# Reading a nanobody's interface with an ATP synthase epsilon subunit

## The starting design and how it sits

What is the target? It is the epsilon subunit of the F-type H+-transporting ATPase from Peptostreptococcus, possibly only one domain of it. This subunit belongs to the rotary enzyme that makes ATP.

Target sequence: MFKLKVVTPHKTFYDEIAEMVIFKTIVGDRAILRGHVPIVTGIKEGKLKIKKDGKFMYAEIGNGFVTVDPNSETVIVTERAEWGAEE

What is the binder? It is a nanobody, a single antibody domain that usually meets its target through three loops, CDR1, CDR2 and CDR3. Residues are numbered sequentially along each chain, not by an antibody scheme.

Starting design: QVQLVESGGGSVQAGGSLRLSCAASGKLRNVYAVGWFRQAPGKEREGVAALQVFLGKTYYADSVKGRFTVSLDNAKNTVYLQMNSLKPEDTALYYCAAHRTGGSGLLKPERYDYWGQGTQVTVSA

Predicted starting complex, target first:
Amino acid sequence: MFKLKVVTPHKTFYDEIAEMVIFKTIVGDRAILRGHVPIVTGIKEGKLKIKKDGKFMYAEIGNGFVTVDPNSETVIVTERAEWGAEE
Amino acid sequence: QVQLVESGGGSVQAGGSLRLSCAASGKLRNVYAVGWFRQAPGKEREGVAALQVFLGKTYYADSVKGRFTVSLDNAKNTVYLQMNSLKPEDTALYYCAAHRTGGSGLLKPERYDYWGQGTQVTVSA
């Protein structure tokens, strides 16, 4: 598990542990889990999937970027975020 | 924006039961958690029970575990609090609240964005 924060210009959308987060990039979907190498990369608008307690939660987010630090702490900065229906 | 309206409060004798309802004007699928809080005269508002909407996980204050049950009816857009084995110390104004930000501390009132006006529960000895 790792710390995940999702922020928009107006508010924090998510600030809790996660088991996995999946987002879209220009080259496809990328997943972050504990132990992922440090990275800064762009996020394409679309579905965000957050795994916690063995289940996925779903959100719609805008364009943005993600940072992962050496401790796997992950921050997503995006234009918008709202909870949505599961797939 | 979500508007919340509580109902089902009233007076009962110790050992009795009540079921509180919280009807929401907006879709509860757009909030992260729904909680029940209470405030007795001269005391701080305290968390009683909460439900994480997407995962279905429930949380209870130690003082109500085994006696109270929180549940969600998505079709009716309504959250319920079933209160059994009521005690005089359960007497309070009960509030329904909703929270959009994902995070911990679901029994902490400062986490919640939308509040109902409350419904009175009075438990006589």

Has any of this been measured? No: the structures are computed, and so is every outcome given below.

How does the starting design sit? In the model, binder residues Y32 (CDR1) and F54 (CDR2) both cover the target's M57 and W83. L55 (CDR2) lies against the target's K52, D53, K55 and M57. In CDR3, the backbone of G102 hydrogen-bonds with the backbone of the target's F13 and D15, and the S104 backbone bonds to E16. The T101 side chain bonds to the backbone of T12 and also rests on T12 and F13. R100 makes a backbone hydrogen bond to W83, but its positive charge lies close to another, on the target's K11.

## CDR1 beside M57 and W83

Rate V31F, Q52I and T101S, made together on the starting design, as a modification to the binder's binding.

Prediction: Beneficial, most likely; the mutant ranks plainly better and becomes the running best. F31 makes only slight contact with the target's W83, where V31 had no steady contact. I52 loses the slight touch Q52 had on M57. S101 keeps the side-chain bond to the T12 backbone but gives up the contact with T12 and F13. Elsewhere, Y32 now reaches Y14, F54 reaches Y58, and the binder's K57 forms a salt bridge with D53. That pairing of opposite charges may contribute, though no single substitution can be credited.

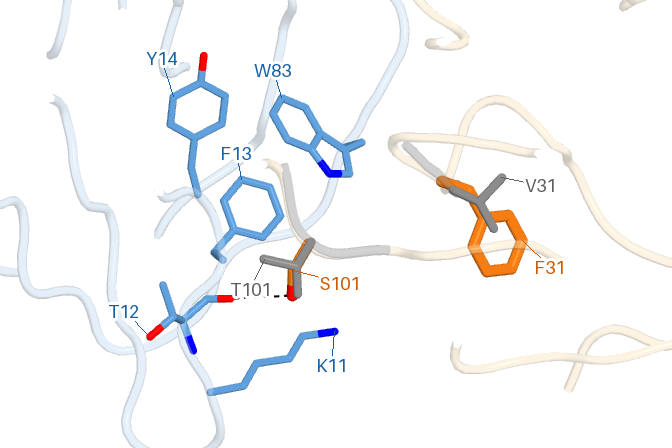
Close-up of T101S and V31F with the target's K11, T12, F13, Y14 and W83; the old side chains are gray, the new ones orange and the target's residues blue. Here and below, any dashes link polar atoms that lie close in one sampled model; only those that persist from model to model count as bonds in the text.

Does the F31L, Y32H, F54I variant enhance binding of the binder to the target?

Prediction: No, it reduces binding, and by a large margin, so the running best stays. Before the change, Y32 covers the target's Y14, M57 and W83, F54 lies across M57, Y58, W83, G84 and A85, and F31 adds a slight touch on W83. The model finds no placement it trusts for the mutant, so its new contacts cannot be read. One plausible weakness is Y32H, which trades a large aromatic side chain for a smaller, more polar one, but the three substitutions are not separated here.

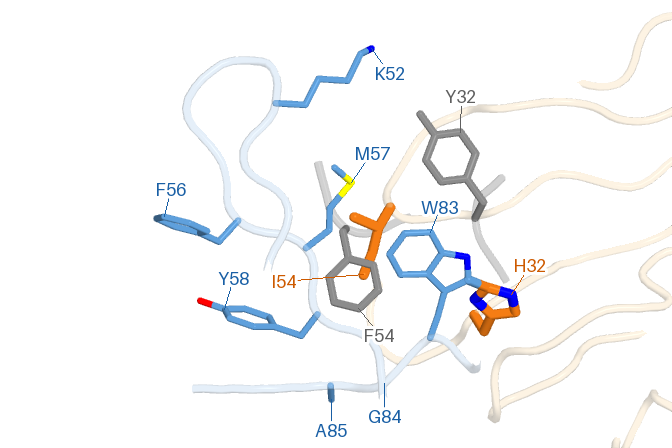
Close-up of F54I and Y32H with the target's K52, F56, M57, Y58, W83, G84 and A85.

What is the expected binding outcome of F31L alone?

Prediction: Probably unchanged binding; the running best keeps F31. Phenylalanine and leucine both make the same slight contact with the target's W83. Both are nonpolar, and so small a contact probably leaves little to win or lose. This result also makes F31L an unlikely main cause of the previous mutant's predicted loss, which points more toward Y32H, F54I or the combination.

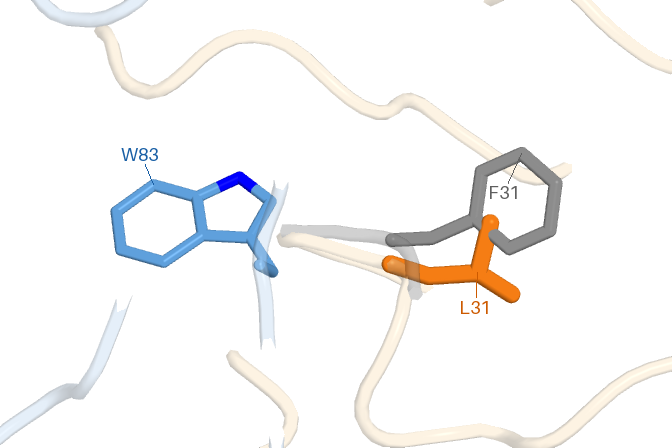
Close-up of F31L with the target's W83.

## The CDR3 backbone along F13 and D15

Does combining R100L, G102L and D113Q do anything to binding at all?

Prediction: Yes, it weakens it, and heavily; the running best is unchanged. In the running best, the R100 backbone bonds to the target's W83, the G102 backbone pairs with F13 and D15, and D113 has no steady contact with the target. The mutant has no reliable modelled placement. Glycine has no side chain, so the bulk of leucine at 102 may disturb the close pairing of backbones. That is an inference, since R100L and D113Q arrive with it.

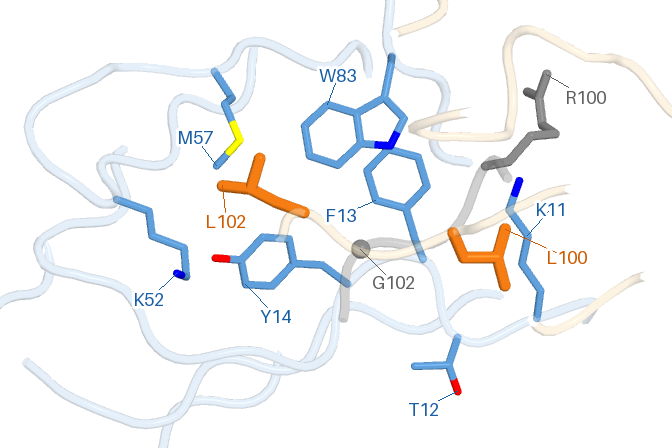
Close-up of G102L and R100L with the target's K11, T12, F13, Y14, K52, M57 and W83.

Which direction does the affinity for the target move with Y32L, G102M and S104H?

Prediction: Downward, by a large step, so nothing is carried forward. Y32 gives up an aromatic side chain that covers the target's Y14, M57 and W83. G102 again exchanges no side chain for a long one, at the point where its backbone pairs with F13 and D15. S104 had offered a backbone hydrogen bond to E16. The model again settles on no dependable placement. Bulk at 102 remains a reasonable suspect, but the loss may equally come from Y32L or S104H.

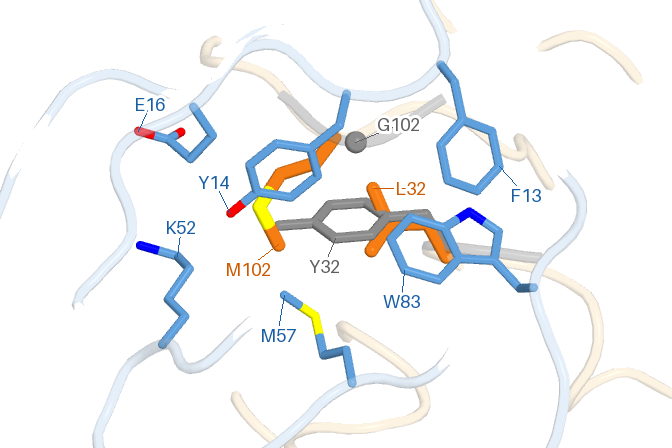
Close-up of G102M and Y32L, the variant laid onto the earlier design's pose, with the target's F13, Y14, E16, K52, M57 and W83.

## CDR2 across M57, Y58 and K55

Does F54Q improve binding to the target?

Prediction: Yes, plainly, and Q54 joins the running best. F54 had spread over the target's M57, Y58, W83, G84 and A85. Q54 keeps the contact with M57 and uses its side chain to hydrogen-bond to the backbone of Y58 and G84. As this is a single substitution, the predicted gain belongs to it. The likely reason is that a polar side chain can satisfy polar backbone groups that an aromatic ring cannot, which more than repays the lost nonpolar contact.

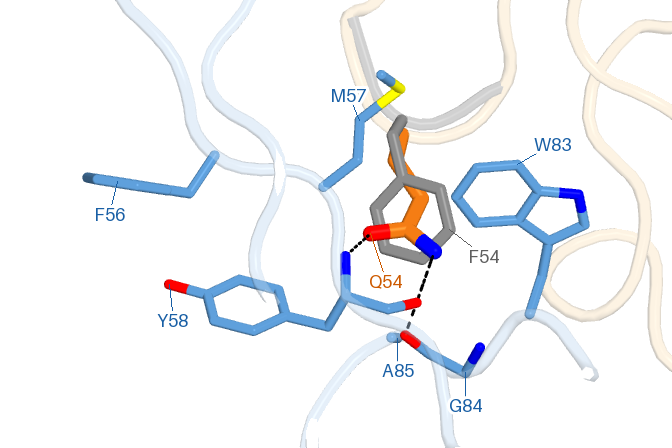
Close-up of F54Q with the target's F56, M57, Y58, W83, G84 and A85.

Rate N30G as a modification to the binder's binding.

Prediction: Neutral, most likely; N30 stays in the running best. N30, in CDR1, only grazes the target's E82, W83 and G84, and G30 retains just the light touch on W83. Removing this polar side chain probably costs little because it was doing little at the interface.

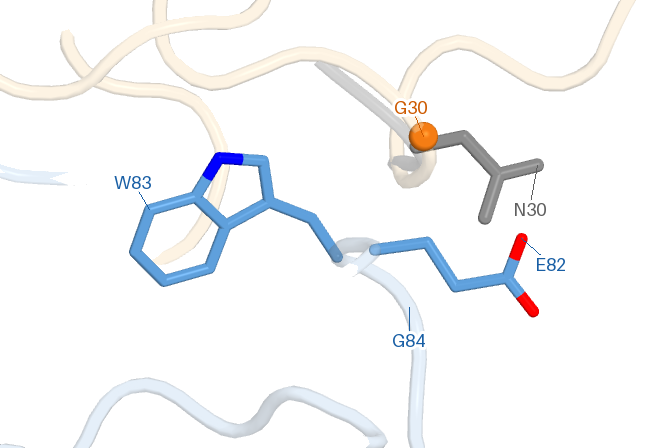
Close-up of N30G with the target's E82, W83 and G84.

Does the L55Y, K57R, G103R variant enhance binding of the binder to the target?

Prediction: No, it reduces binding, plainly though not drastically, and the running best holds. Y55 gains a hydrogen bond to the target's D53 and still meets K55 and M57, but leaves K52. R57 preserves the salt bridge with D53, as expected from its matching charge, and R103 touches D15 and E16 as lightly as G103 did. S104 gains a backbone bond to E16. Meanwhile, R29 loses its contact with A85, and Q54 loses its bond to the G84 backbone. That last loss may matter, but the contacts do not settle which substitution is to blame.

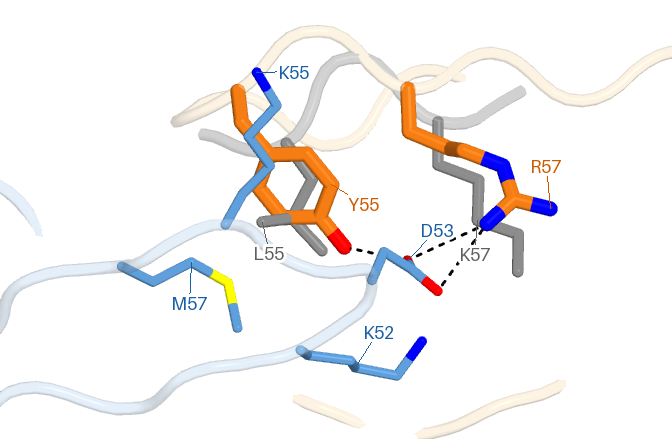
Close-up of L55Y and K57R with the target's K52, D53, K55 and M57.

## Around W83, from CDR1 to CDR3

What is the expected binding outcome of F31M, Y32L and S104R together?

Prediction: Probably diminished binding, by a large margin; the running best does not change. F31 had a slight contact with the target's W83, S104 a slight one with D15 and E16, and Y32 a broad one with Y14, M57 and W83. The mutant has no trustworthy modelled placement. Y32L removes the aromatic character from the most extensive of these contacts, a plausible source of trouble, but the other two substitutions keep the question open.

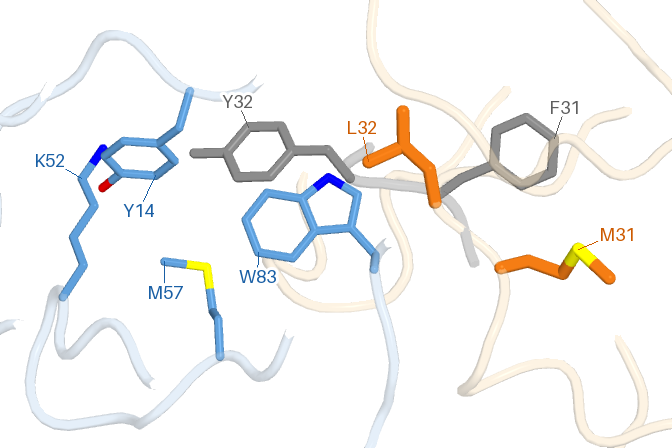
Close-up of Y32L and F31M with the target's Y14, K52, M57 and W83.

Does the set I52Q, Q54F, S101T and G103T do anything to binding at all?

Prediction: Yes, it weakens it, plainly, and the running best stays. The first three substitutions restore residues of the starting design. F54 meets the target's M57 and W83 but loses the side-chain bonds to the backbone of Y58 and G84. Q52 keeps a light touch on M57 but not on K52. T101 retains the bond to the T12 backbone and adds contact with T12 and F13, while T103 touches D15 and E16 no more than glycine did. S104 gains a backbone bond to E16, and R29 leaves A85. The lost polar bonds at 54 are a likely contributor, in keeping with the F54Q result, though not an isolated cause.

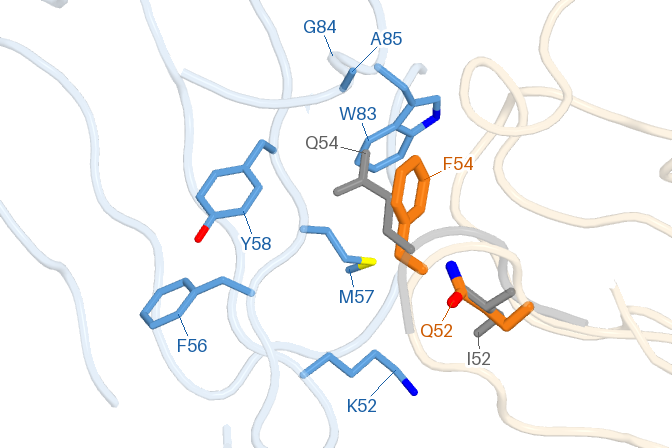
Close-up of Q54F and I52Q with the target's K52, F56, M57, Y58, W83, G84 and A85.

Which direction does the affinity for the target move with N30G, K57T, H99V and R100E?

Prediction: Upward, plainly, and all four substitutions enter the running best. E100 keeps the backbone hydrogen bond to the target's W83 and adds a salt bridge with K11. T57 replaces a salt bridge to D53 with a hydrogen bond, G30 keeps only a slight touch on W83, and neither H99 nor V99 has a steady contact. S101 loses its bond to the T12 backbone. Placing a negative charge by K11, where a positive one had been, is the clearest candidate for the gain. Still, the four come together, and only N30G has been tried alone, with a neutral prediction.

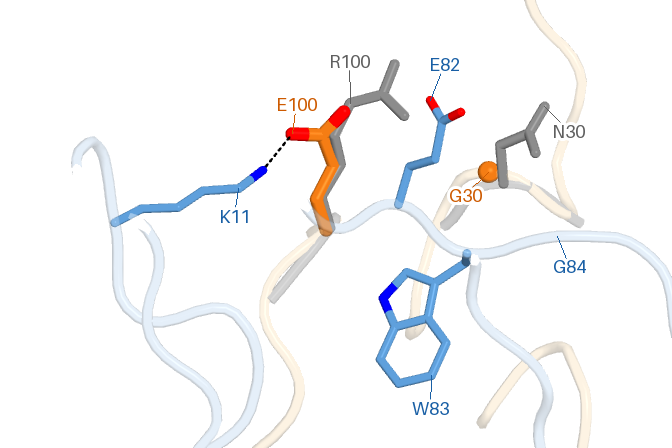
Close-up of R100E and N30G with the target's K11, E82, W83 and G84.

## Glycines and the interface edge

Does G102A improve binding to the target?

Prediction: No, it's roughly neutral, so the running best keeps glycine. A102 retains the backbone pairing with the target's F13 and D15, and its small side chain meets Y14. S101 regains its bond to the T12 backbone, while Y32 loses contact with Y14. Alanine is probably small enough to leave the backbone pairing undisturbed.

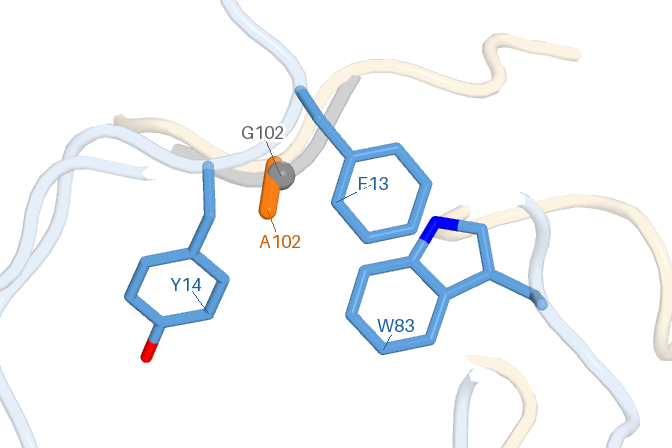
Close-up of G102A with the target's F13, Y14 and W83.

Rate R29M, I52T and G103T, taken together, as a modification to the binder's binding.

Prediction: Neutral, most likely; none is carried forward. M29 rests on the target's A85, whereas R29 had lightly touched W83, G84 and A85. T52 loses the faint contact I52 had with K52 and M57, and T103 still only grazes D15 and E16. S101 again bonds to the T12 backbone, and Y32 again leaves Y14. These positions make slight contacts to begin with, which may be why the changes matter little, though opposing effects could also cancel.

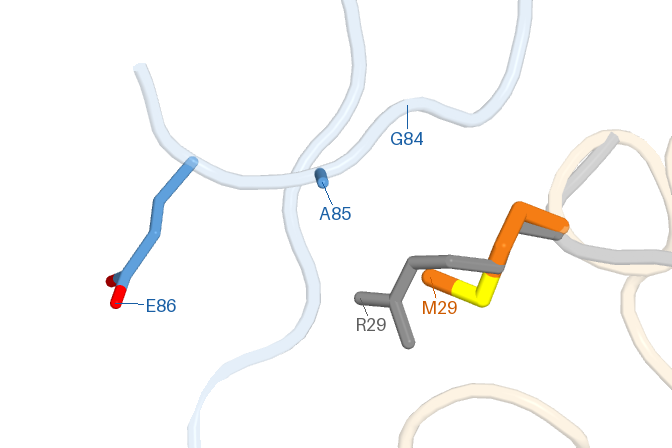
Close-up of R29M with the target's G84, A85 and E86.

## L55 between K52, K55 and M57

Does the L55D variant enhance binding of the binder to the target?

Prediction: No, it reduces binding, and by a large margin; L55 remains. L55 touches the target's K52, K55 and M57, and its backbone bonds to K55. D55 keeps that backbone bond and the contact with K55, but loses K52 and M57. S101 regains its bond to the T12 backbone, while T57 loses its hydrogen bond to D53. A negative charge might seem to suit the two lysines, yet it apparently does not repay the loss of a nonpolar side chain.

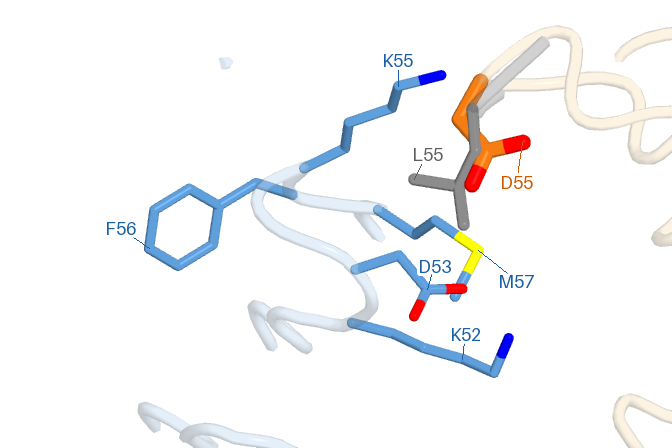
Close-up of L55D with the target's K52, D53, K55, F56 and M57.

What is the expected binding outcome of L55H?

Prediction: Probably diminished binding, plainly but less severely than with aspartate, so leucine stays in the running best. H55 keeps the contacts with the target's K52, K55 and M57 and the backbone bond to K55. It even adds contact with D53 and a side-chain bond to the K52 backbone. The only listed loss is T57's hydrogen bond to D53. The contacts therefore do not fully explain the result; histidine's greater polarity is one possible reason.

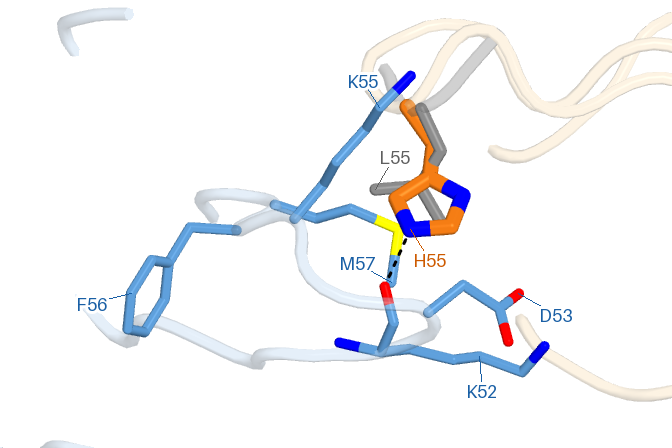
Close-up of L55H with the target's K52, D53, K55, F56 and M57.

## Y32 and the K11 corner

Does the combination of Y32F, E100P and S101T do anything to binding at all?

Prediction: Yes, it weakens it, plainly, and the running best stands. F32 still covers the target's M57 and W83 but loses Y14. P100 keeps the backbone bond to W83 but cannot form the salt bridge E100 made with K11. T101 rests on K11 and F13, where S101 had only a light touch on T12 and F13. The missing charge pair is a likely contributor, since Y32 also leaves Y14 in mutants predicted to be neutral, but the substitutions remain unseparated.

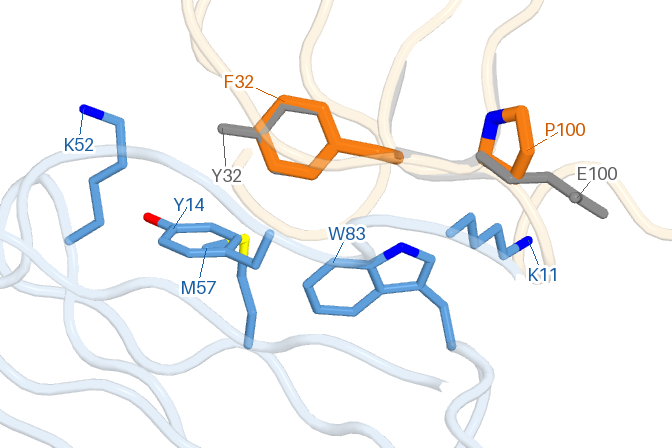
Close-up of Y32F and E100P with the target's K11, Y14, K52, M57 and W83.

## The whole interface

Which design ends up as the overall best? It is the one that carries V31F, Q52I, T101S, F54Q, N30G, K57T, H99V and R100E, and it is predicted to bind far better than the start.

Final design: QVQLVESGGGSVQAGGSLRLSCAASGKLRGFYAVGWFRQAPGKEREGVAALIVQLGTTYYADSVKGRFTVSLDNAKNTVYLQMNSLKPEDTALYYCAAVESGGSGLLKPERYDYWGQGTQVTVSA

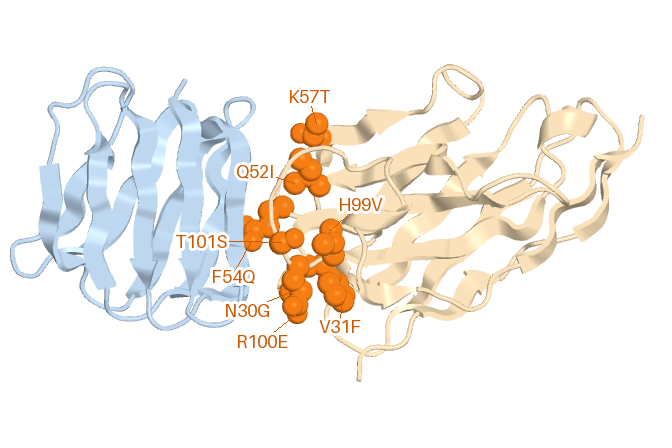
The whole final complex, with the target pale blue, the binder pale orange and the side chains that differ from the start shown as orange spheres.

What does this target want from a binder? The predictions favor an aromatic residue at 32, over the target's M57 and W83. Histidine and leucine there appear only in heavily weakened mutants, and phenylalanine in a weakened one, always alongside other substitutions. At 54, they favor glutamine, whose side chain bonds to the backbone of Y58 and G84; this is the best-isolated gain. At 55, they favor leucine beside K52, K55 and M57: aspartate and histidine each weaken predicted binding alone, and tyrosine does so in company.

At 57, a side chain that can pair with D53 seems suitable, whether through charge or a hydrogen bond, though its own effect is never isolated. At 100, an acidic residue suits K11, with the same caution. At 102, glycine or alanine preserves the backbone pairing with F13 and D15, while leucine and methionine are best avoided, as both appear only in heavily weakened combinations. Positions 30 and 31 look tolerant of the single changes tried, and contact alone is not a safe guide: L55H gains contacts and is still predicted to bind less well.